The target is an N-acetyltransferase from Paenibacillus: MNIRLMEERDQDSMIELWLRGSEQAHHFIPMEYWSSKQSEMKNVYLPMSESYVLEIDGHIRGFISIVGSYLAALFIDPEYQSQGYGRKLLDHIKSRQERLELKVYKANEQAVQFYSRHGFKVQQEMLDPDTRQPEYLMEWTKSK

The starting binder is a nanobody: EVQLVESGGGLVQAGGSLRLSCVASGITLGNRWTAWYRQPPGNERDWVATIVGDKTLEADSVKGRFTVSRDNAKNTLYLQMNSLEPEDTATYYCWDLQFNIWGQGTLVTVSS

Folding the sequences together gives this model.
Amino acid sequence: MNIRLMEERDQDSMIELWLRGSEQAHHFIPMEYWSSKQSEMKNVYLPMSESYVLEIDGHIRGFISIVGSYLAALFIDPEYQSQGYGRKLLDHIKSRQERLELKVYKANEQAVQFYSRHGFKVQQEMLDPDTRQPEYLMEWTKSK
Amino acid sequence: EVQLVESGGGLVQAGGSLRLSCVASGITLGNRWTAWYRQPPGNERDWVATIVGDKTLEADSVKGRFTVSRDNAKNTLYLQMNSLEPEDTATYYCWDLQFNIWGQGTLVTVSS
């Protein structure tokens, strides 16, 4: 198991993982929505973010992306979930940050519980105008 | 209430220039991920340019001609458009990633 900075060669694998992860975690949103975002993910989101990949036996099994203090993405291969890899990626980012914020769909109860267990607190509930799904804005601040 | 309000659109001849503005209220733009998109008549909304922190990226179709920038003192996002072409005709929108909010748009028409 290795956590390293994303390289350009990783992008296609990351996008496939993101789609599989979204299909599983965001089943309340049609997959057409996520598929329509592939080009932006590859050409805008990934190049503009700081991303780390979790690699096992030469294959990318998870990644985390940040933009400043905003945690834009955290995905683990569905077959590799519940083995502490999400925590390992999150801890890697926390060591570099004083504060993190993120949005998570309210209906994604597993993710809400994961972030709550890892020190994030709900600050606000809002509506995602694209998907019409409720979201939480959550925030974590490093202990002193 | 969070709002993004675009302005600066209009009719311009090919080869001309325009500067679009997007004034934010209810949020501080600061280092946030903000972007310009455009919707040509009868077409889907296309990404134009993004700014986050001091980093910028423009779509290949406008690279070298369009420049995105931000003035934090005025809480305003800008799009400088040079060497305009008729295919740049569109309604231009600004957008904020974190709150997923859009402005109402400003129409740019480029005549040949």
């Amino acid at each position: 198991m290795n956590i390293r900075l994303m390289e350009e060669r990783d992008q296609d694998s990351m996008i496939e993982l993101w789609l599989r992860g979204s299909e599983q975690a965001h089943h309340f949103i049609p997959m057409e929505y996520w598929s329509s975002k592939q080009s932006e993910m590859k050409n805008v989101y990934l190049p503009m973010s700081e991303s780390y990949v979790l690699e096992i036996d030469g294959h990318i099994r998870g990644f985390i992306s940040i933009v400043g203090s905003y945690l834009a993405a955290l995905f683990i291969d569905p077959e590799y979930q519940s083995q502490g890899y999400g925590r390992k990626l999150l801890d890697h980012i926390k060591s570099r940050q004083e504060r993190l914020e993120l949005k998570v769909y309210k209906a994604n109860e597993q993710a809400v519980q994961f972030y709550s267990r890892h020190g994030f607190k709900v600050q606000q509930e809002m509506l995602d105008p694209d998907t019409r799904q409720p979201e939480y804005l959550m925030e974590w601040t490093k202990s002193k | 209430e969070v709002q993004l309000v675009e302005s600066g659109g209009g009719l311009v001849q090919a080869g001309g220039s325009l500067r679009l503005s997007c004034v934010a209220s209810g949020i501080t733009l600061g280092n946030r991920w903000t972007a310009w998109y455009r919707q040509p008549p009868g077409n889907e909304r296309d990404w134009v340019a993004t700014i986050v922190g001091d980093k910028t990226l423009e779509a290949d179709s406008v690279k070298g001609r369009f420049t995105v920038s931000r003035d934090n003192a005025k809480n305003t996002l800008y799009l400088q458009m040079n060497s305009l072409e008729p295919e740049d005709t569109a309604t231009y929108y600004c957008w904020d990633l974190q709150f997923n909010i859009w402005g109402q748009g400003t129409l740019v028409t480029v005549s040949s």

The site combines a largely hydrophobic patch (target Val44, Tyr45, Met48, Val67, Tyr70) with a charged region (target Glu101, Lys103, Asp128, Asp130). Numbering is sequential along each chain, and residues not labelled as the target's are the binder's. All structures and binding outcomes here are computed, not measured.

The first mutant has histidine in place of Lys55, serine in place of Leu97 and aspartate in place of Asn100. The original residues contact, respectively, target Met48, target Tyr70 and Lys103, and the target's Asp128–Asp130 loop. Predicted affinity falls sharply. No reliable pose emerges, but aspartate may be repelled by that acidic loop.

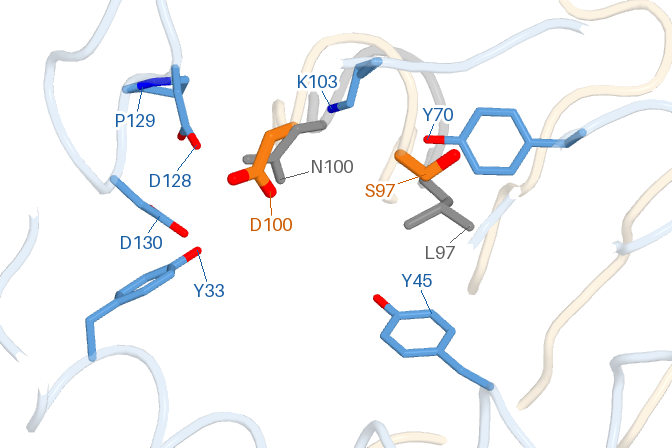
Replacements Asp100 and Ser97 (orange, old side chains gray) are shown with target Tyr70, Lys103, Asp128 and Asp130 (blue). Here and below, any dashes link polar atoms that lie close in one sampled model; a bond that most other predictions lack is treated as absent in the text.

Mutant 2 has tryptophan in place of Thr50, isoleucine in place of Lys55 and glutamate in place of Thr56. Thr50 and Lys55 rest against target Met48, which Thr56 only grazes. Relative to the running best, this is predicted to be a much poorer binder. Its placement is uncertain; tryptophan may be too bulky here.

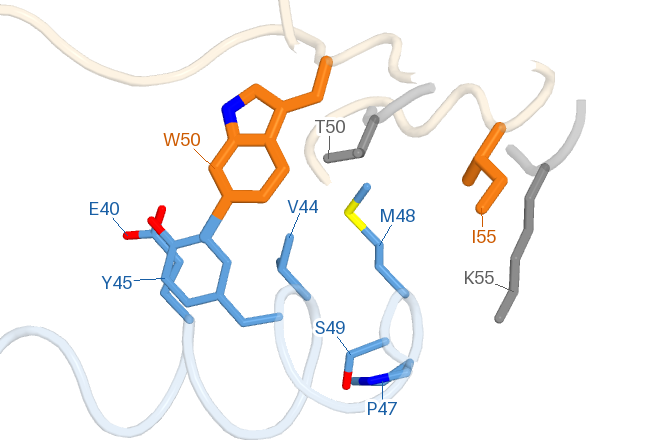
Replacements Trp50 and Ile55 are shown with target Val44, Pro47 and Met48.

Mutant 3 has asparagine in place of Leu57 and leucine in place of Phe99, which lie against target Met48 and Met126, respectively. Following these replacements, modelled binding is essentially unaltered, and neither is kept. Asn57 still meets target Met48, while Leu99 makes no lasting contact, suggesting that neither original side chain is essential.

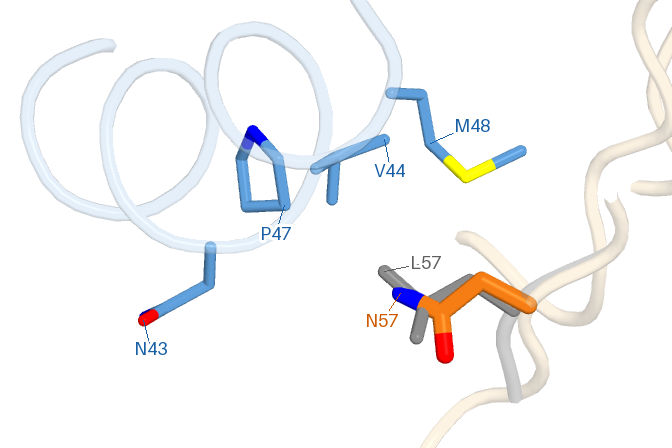
Replacement Asn57 is shown with target Asn43 and Met48.

Mutant 4 has leucine in place of both Gly53, which lacks a stable contact, and Phe99, which touches target Met126. Computationally, it binds more favorably and becomes the running best. Leu53 reaches target Gly68, and Leu99 contacts target Met126. The added nonpolar surface at position 53 may help, though it is not tested alone.

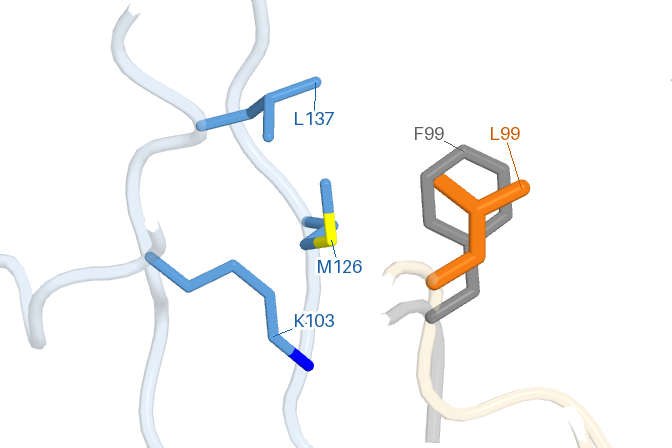
Replacement Leu99 is shown with target Lys103, Met126 and Leu137.

Mutant 5 has phenylalanine in place of Trp33, which covers target Val44, Tyr45, Met48 and Val67, and asparagine in place of Leu57, beside target Met48. Predicted affinity rises, and both are carried forward. Each keeps its predecessor's partners, although Val52, Lys55 and Leu97 lose contacts. The smaller ring may fit the patch better, but the contacts do not explain the gain.

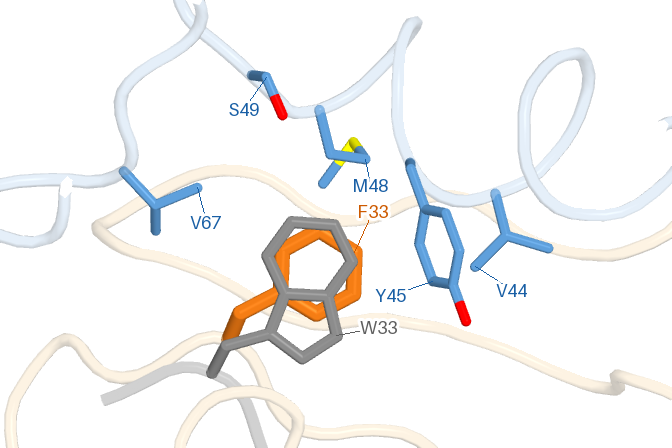
Replacement Phe33 is shown with target Val44, Tyr45, Met48 and Val67.

Mutant 6 has histidine in place of Val52, which touches target Met48, and isoleucine in place of Leu97, now only brushing target Tyr45 and Tyr70. The pair is predicted to make a much poorer binder than the running best. Without a dependable pose, the cause is unclear.

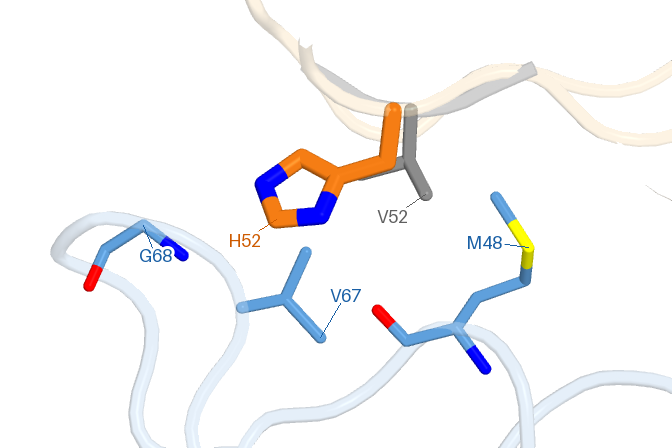
Replacement His52 is shown with target Met48, Val67 and Gly68.

Mutant 7 has isoleucine in place of both Gly30, which has no regular partner, and Leu97, which skims target Tyr45 and Tyr70. Following these replacements, predicted binding is reduced. Ile97 settles against target Tyr45, Arg32 pairs with target Glu101 and Val52 regains target Val67, while Asn57 leaves target Met48. Added contacts thus need not mean improvement.

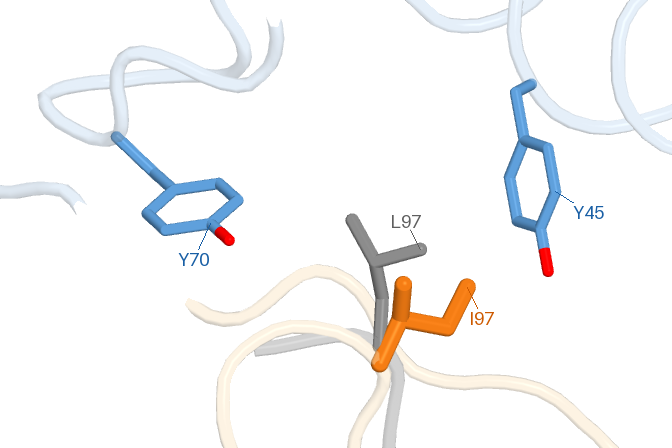
Replacement Ile97 is shown with target Tyr45 and Tyr70.

Mutant 8 has leucine in place of both Thr34, which makes no sustained contact, and Asn57, which touches target Met48. Computationally, it binds less favorably than the running best. Leu34 stays off the target, while Leu57 and Lys55 meet target Met48. The contacts offer no clear reason for the decline.

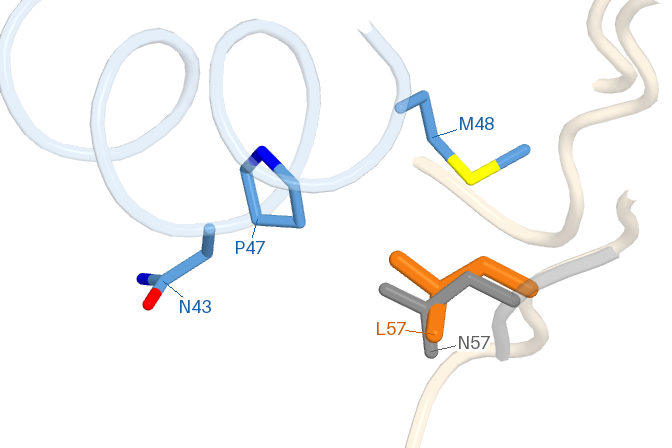
Replacement Leu57 is shown with target Asn43, Pro47 and Met48.

Mutant 9 has tyrosine in place of Phe33, on the hydrophobic patch, and glutamine in place of Asn57, against target Met48. Predicted affinity falls steeply. Gln57 keeps its partner, whereas Tyr33 hydrogen-bonds to the backbone of target Val44 and loses packing against target Val44 and Tyr45. A hydroxyl may be costly on this nonpolar surface.

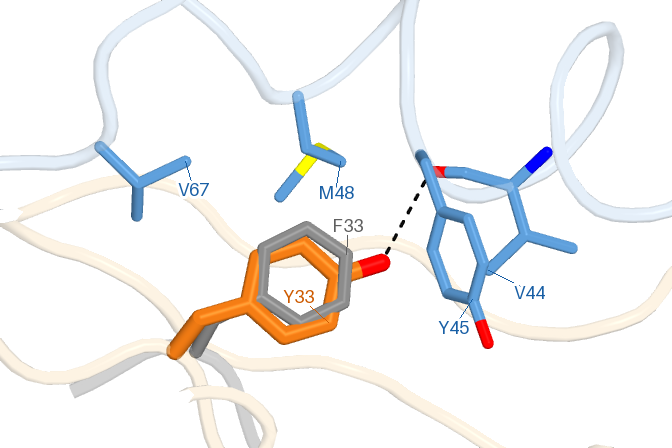
Replacement Tyr33 is shown with target Val44, Tyr45, Met48 and Val67.

Mutant 10 has tyrosine in place of Lys55, which grazes target Met48, and leucine in place of Asn57, which rests on it. Relative to the running best, the modelled binder is far poorer. No trustworthy pose results, so crowding around that methionine is only a possibility.

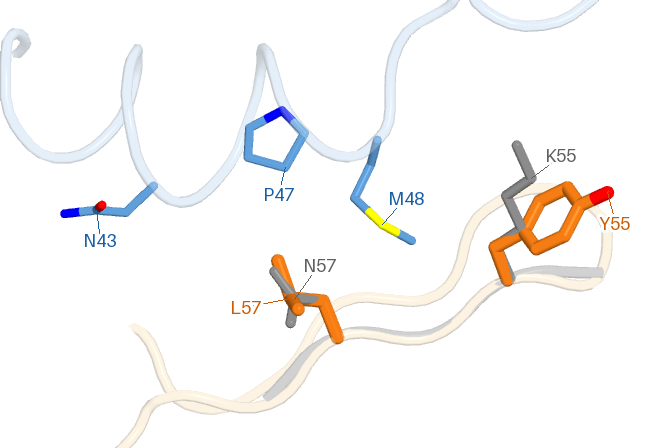
Replacements Tyr55 and Leu57, laid onto the earlier design's pose, are shown with target Asn43, Pro47 and Met48.

Mutant 11 has aspartate in place of Leu99, now lightly touching target Lys103, and tyrosine in place of Asn100, which hydrogen-bonds to target Asp128 and Asp130. Following these replacements, predicted binding is greatly reduced. Asp99 forms a salt bridge with target Lys103, but Tyr100 retains only packing against target Pro129. The lost hydrogen bonds probably outweigh the new charge pair.

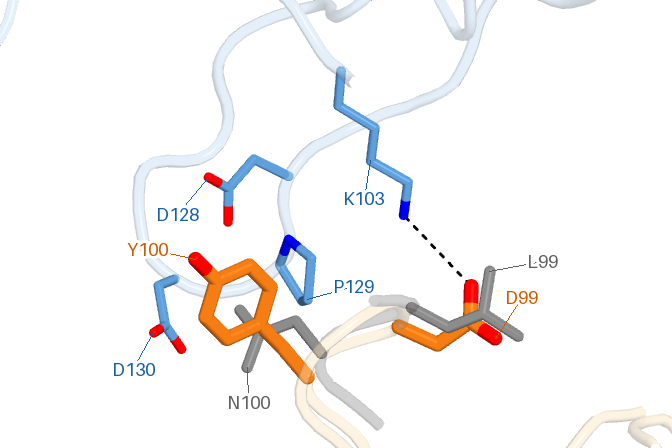
Replacements Tyr100 and Asp99 are shown with target Lys103, Asp128, Pro129 and Asp130.

Mutant 12 has leucine in place of Phe33, isoleucine in place of Lys55 and tryptophan in place of Asn100. The old residues meet the hydrophobic patch, the edge of target Met48 and the acidic loop, respectively. Computationally, it binds far less favorably than the running best. Its pose is unresolved; losing both the ring at 33 and the amide at 100 plausibly weakens both ends of the interface.

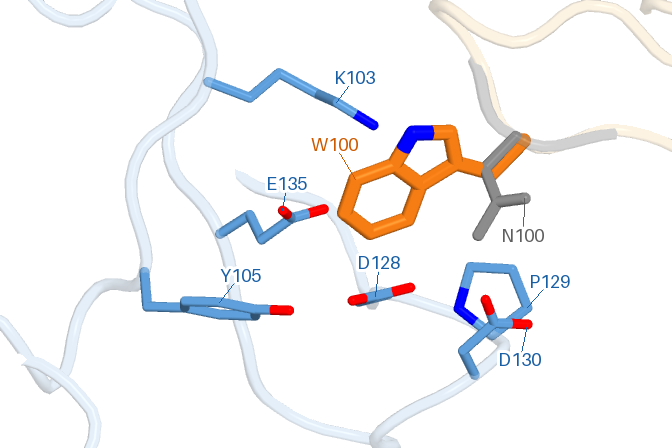
Replacement Trp100, laid onto the earlier design's pose, is shown with target Asp128, Pro129 and Asp130.

Mutant 13 has arginine in place of Gly30, which lacks a partner, and isoleucine in place of Leu97, loosely touching target Tyr45 and Tyr70. Predicted affinity falls. Arg30 finds no stable contact, while Ile97 meets target Tyr45 and makes a backbone hydrogen bond to target Lys103. Phe33, Asn57 and Trp95 each lose packing on the hydrophobic patch, which may explain the decline.

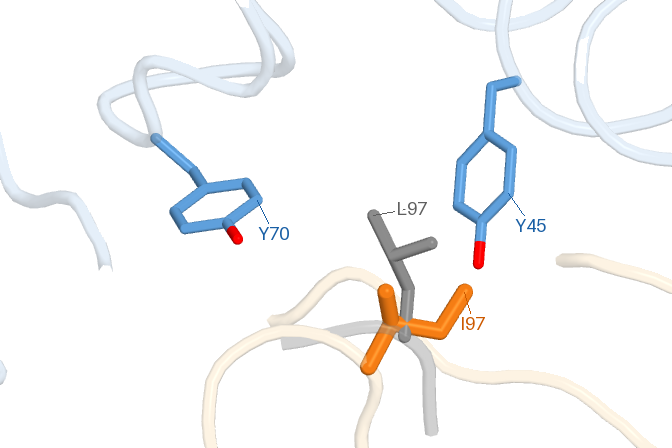
Replacement Ile97 is shown with target Tyr45 and Tyr70.

Mutant 14 has lysine in place of Thr50, which lies against target Met48, and methionine in place of Leu97, at the fringe of target Tyr45 and Tyr70. The pair is expected to make a much poorer binder. No reliable pose is found; position 50 may lack room for lysine, as it may for tryptophan.

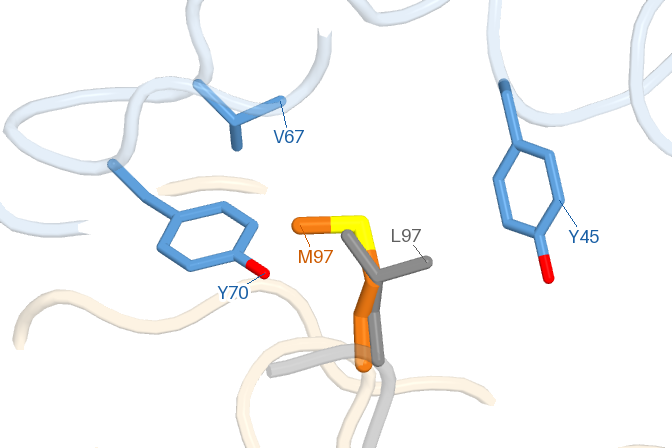
Replacement Met97 is shown with target Tyr45, Val67 and Tyr70.

Mutant 15 has arginine in place of Gln98, which contacts target Tyr70, Glu101 and Lys103, and aspartate in place of Leu99, which grazes that lysine. Following these replacements, modelled binding is about unchanged, and neither is kept. Arg98 forms a salt bridge with target Glu101 and reaches target Leu137 but leaves target Tyr70, while Asp99 remains peripheral. Gains and losses may cancel.

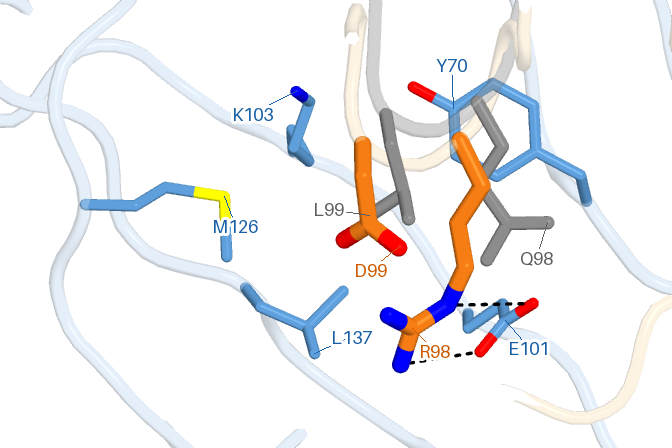
Replacements Arg98 and Asp99 are shown with target Tyr70, Glu101, Lys103 and Leu137.

Mutant 16 has leucine in place of Thr34, histidine in place of Val52 and isoleucine in place of Leu97. Thr34 has no lasting partner, Val52 touches target Met48, and Leu97 brushes target Tyr45 and Tyr70. Computationally, it binds far more favorably and becomes the running best. His52 lies against target Val67, Ile97 meets target Tyr45 and makes a backbone hydrogen bond to target Lys103, and Leu34 stays off the target. Phe33, Trp47 and Lys55 gain contacts, while Asn57, Trp95 and Asn100 lose some. Each replacement also occurs in a poorer mutant, so the benefit probably depends on the combination, perhaps through a shift in how the binder sits.

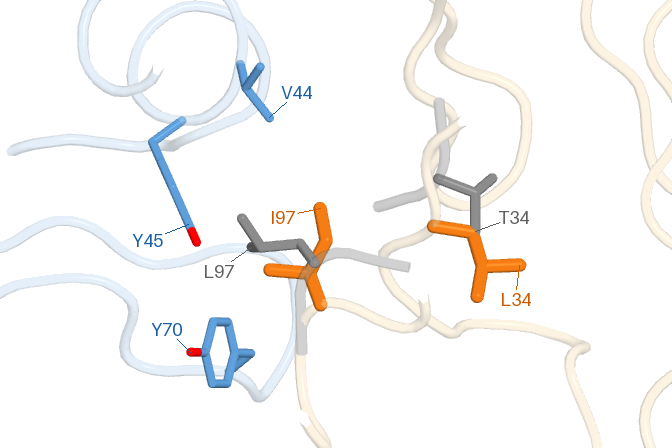
Replacements Ile97 and Leu34 are shown with target Val44, Tyr45 and Tyr70.

Mutant 16 is the best design overall and is predicted to bind far better than the start. It carries Phe33, Leu34, His52, Leu53, Asn57, Ile97 and Leu99: EVQLVESGGGLVQAGGSLRLSCVASGITLGNRFLAWYRQPPGNERDWVATIHLDKTNEADSVKGRFTVSRDNAKNTLYLQMNSLEPEDTATYYCWDIQLNIWGQGTLVTVSS

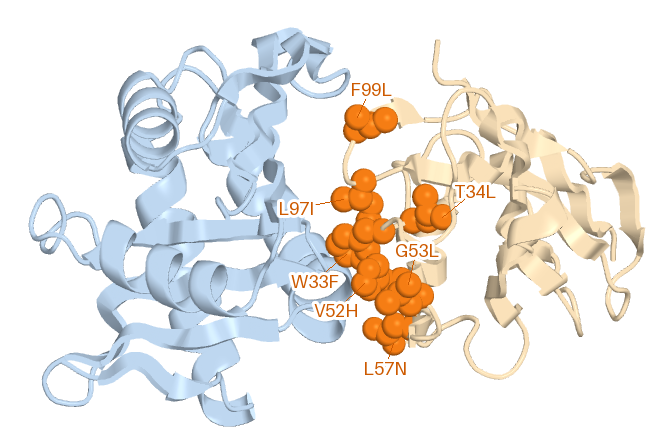
The final complex is shown with the target pale blue, the binder pale orange and the side chains that differ from the start as orange spheres.

On the hydrophobic patch, the predictions favor phenylalanine at binder position 33, supported by Trp47 and a compact Thr50. Leu34, His52 and Ile97 are favored as a set, and Leu53 and Leu99 as a pair. At the rim of the final design, Lys55 and Asn57 hydrogen-bond to the target backbone, and Tyr37 to target Glu40. In the charged region, the predictions favor hydrogen-bond donors: Gln98 toward target Glu101 and Asn100 toward target Asp128 and Glu135, with Arg45 pairing with target Asp130. They disfavor mutants carrying tyrosine or leucine at 33, tryptophan or lysine at 50, histidine, isoleucine or tyrosine at 55, or an acidic or aromatic residue at 100, although each of these is seen only alongside other replacements.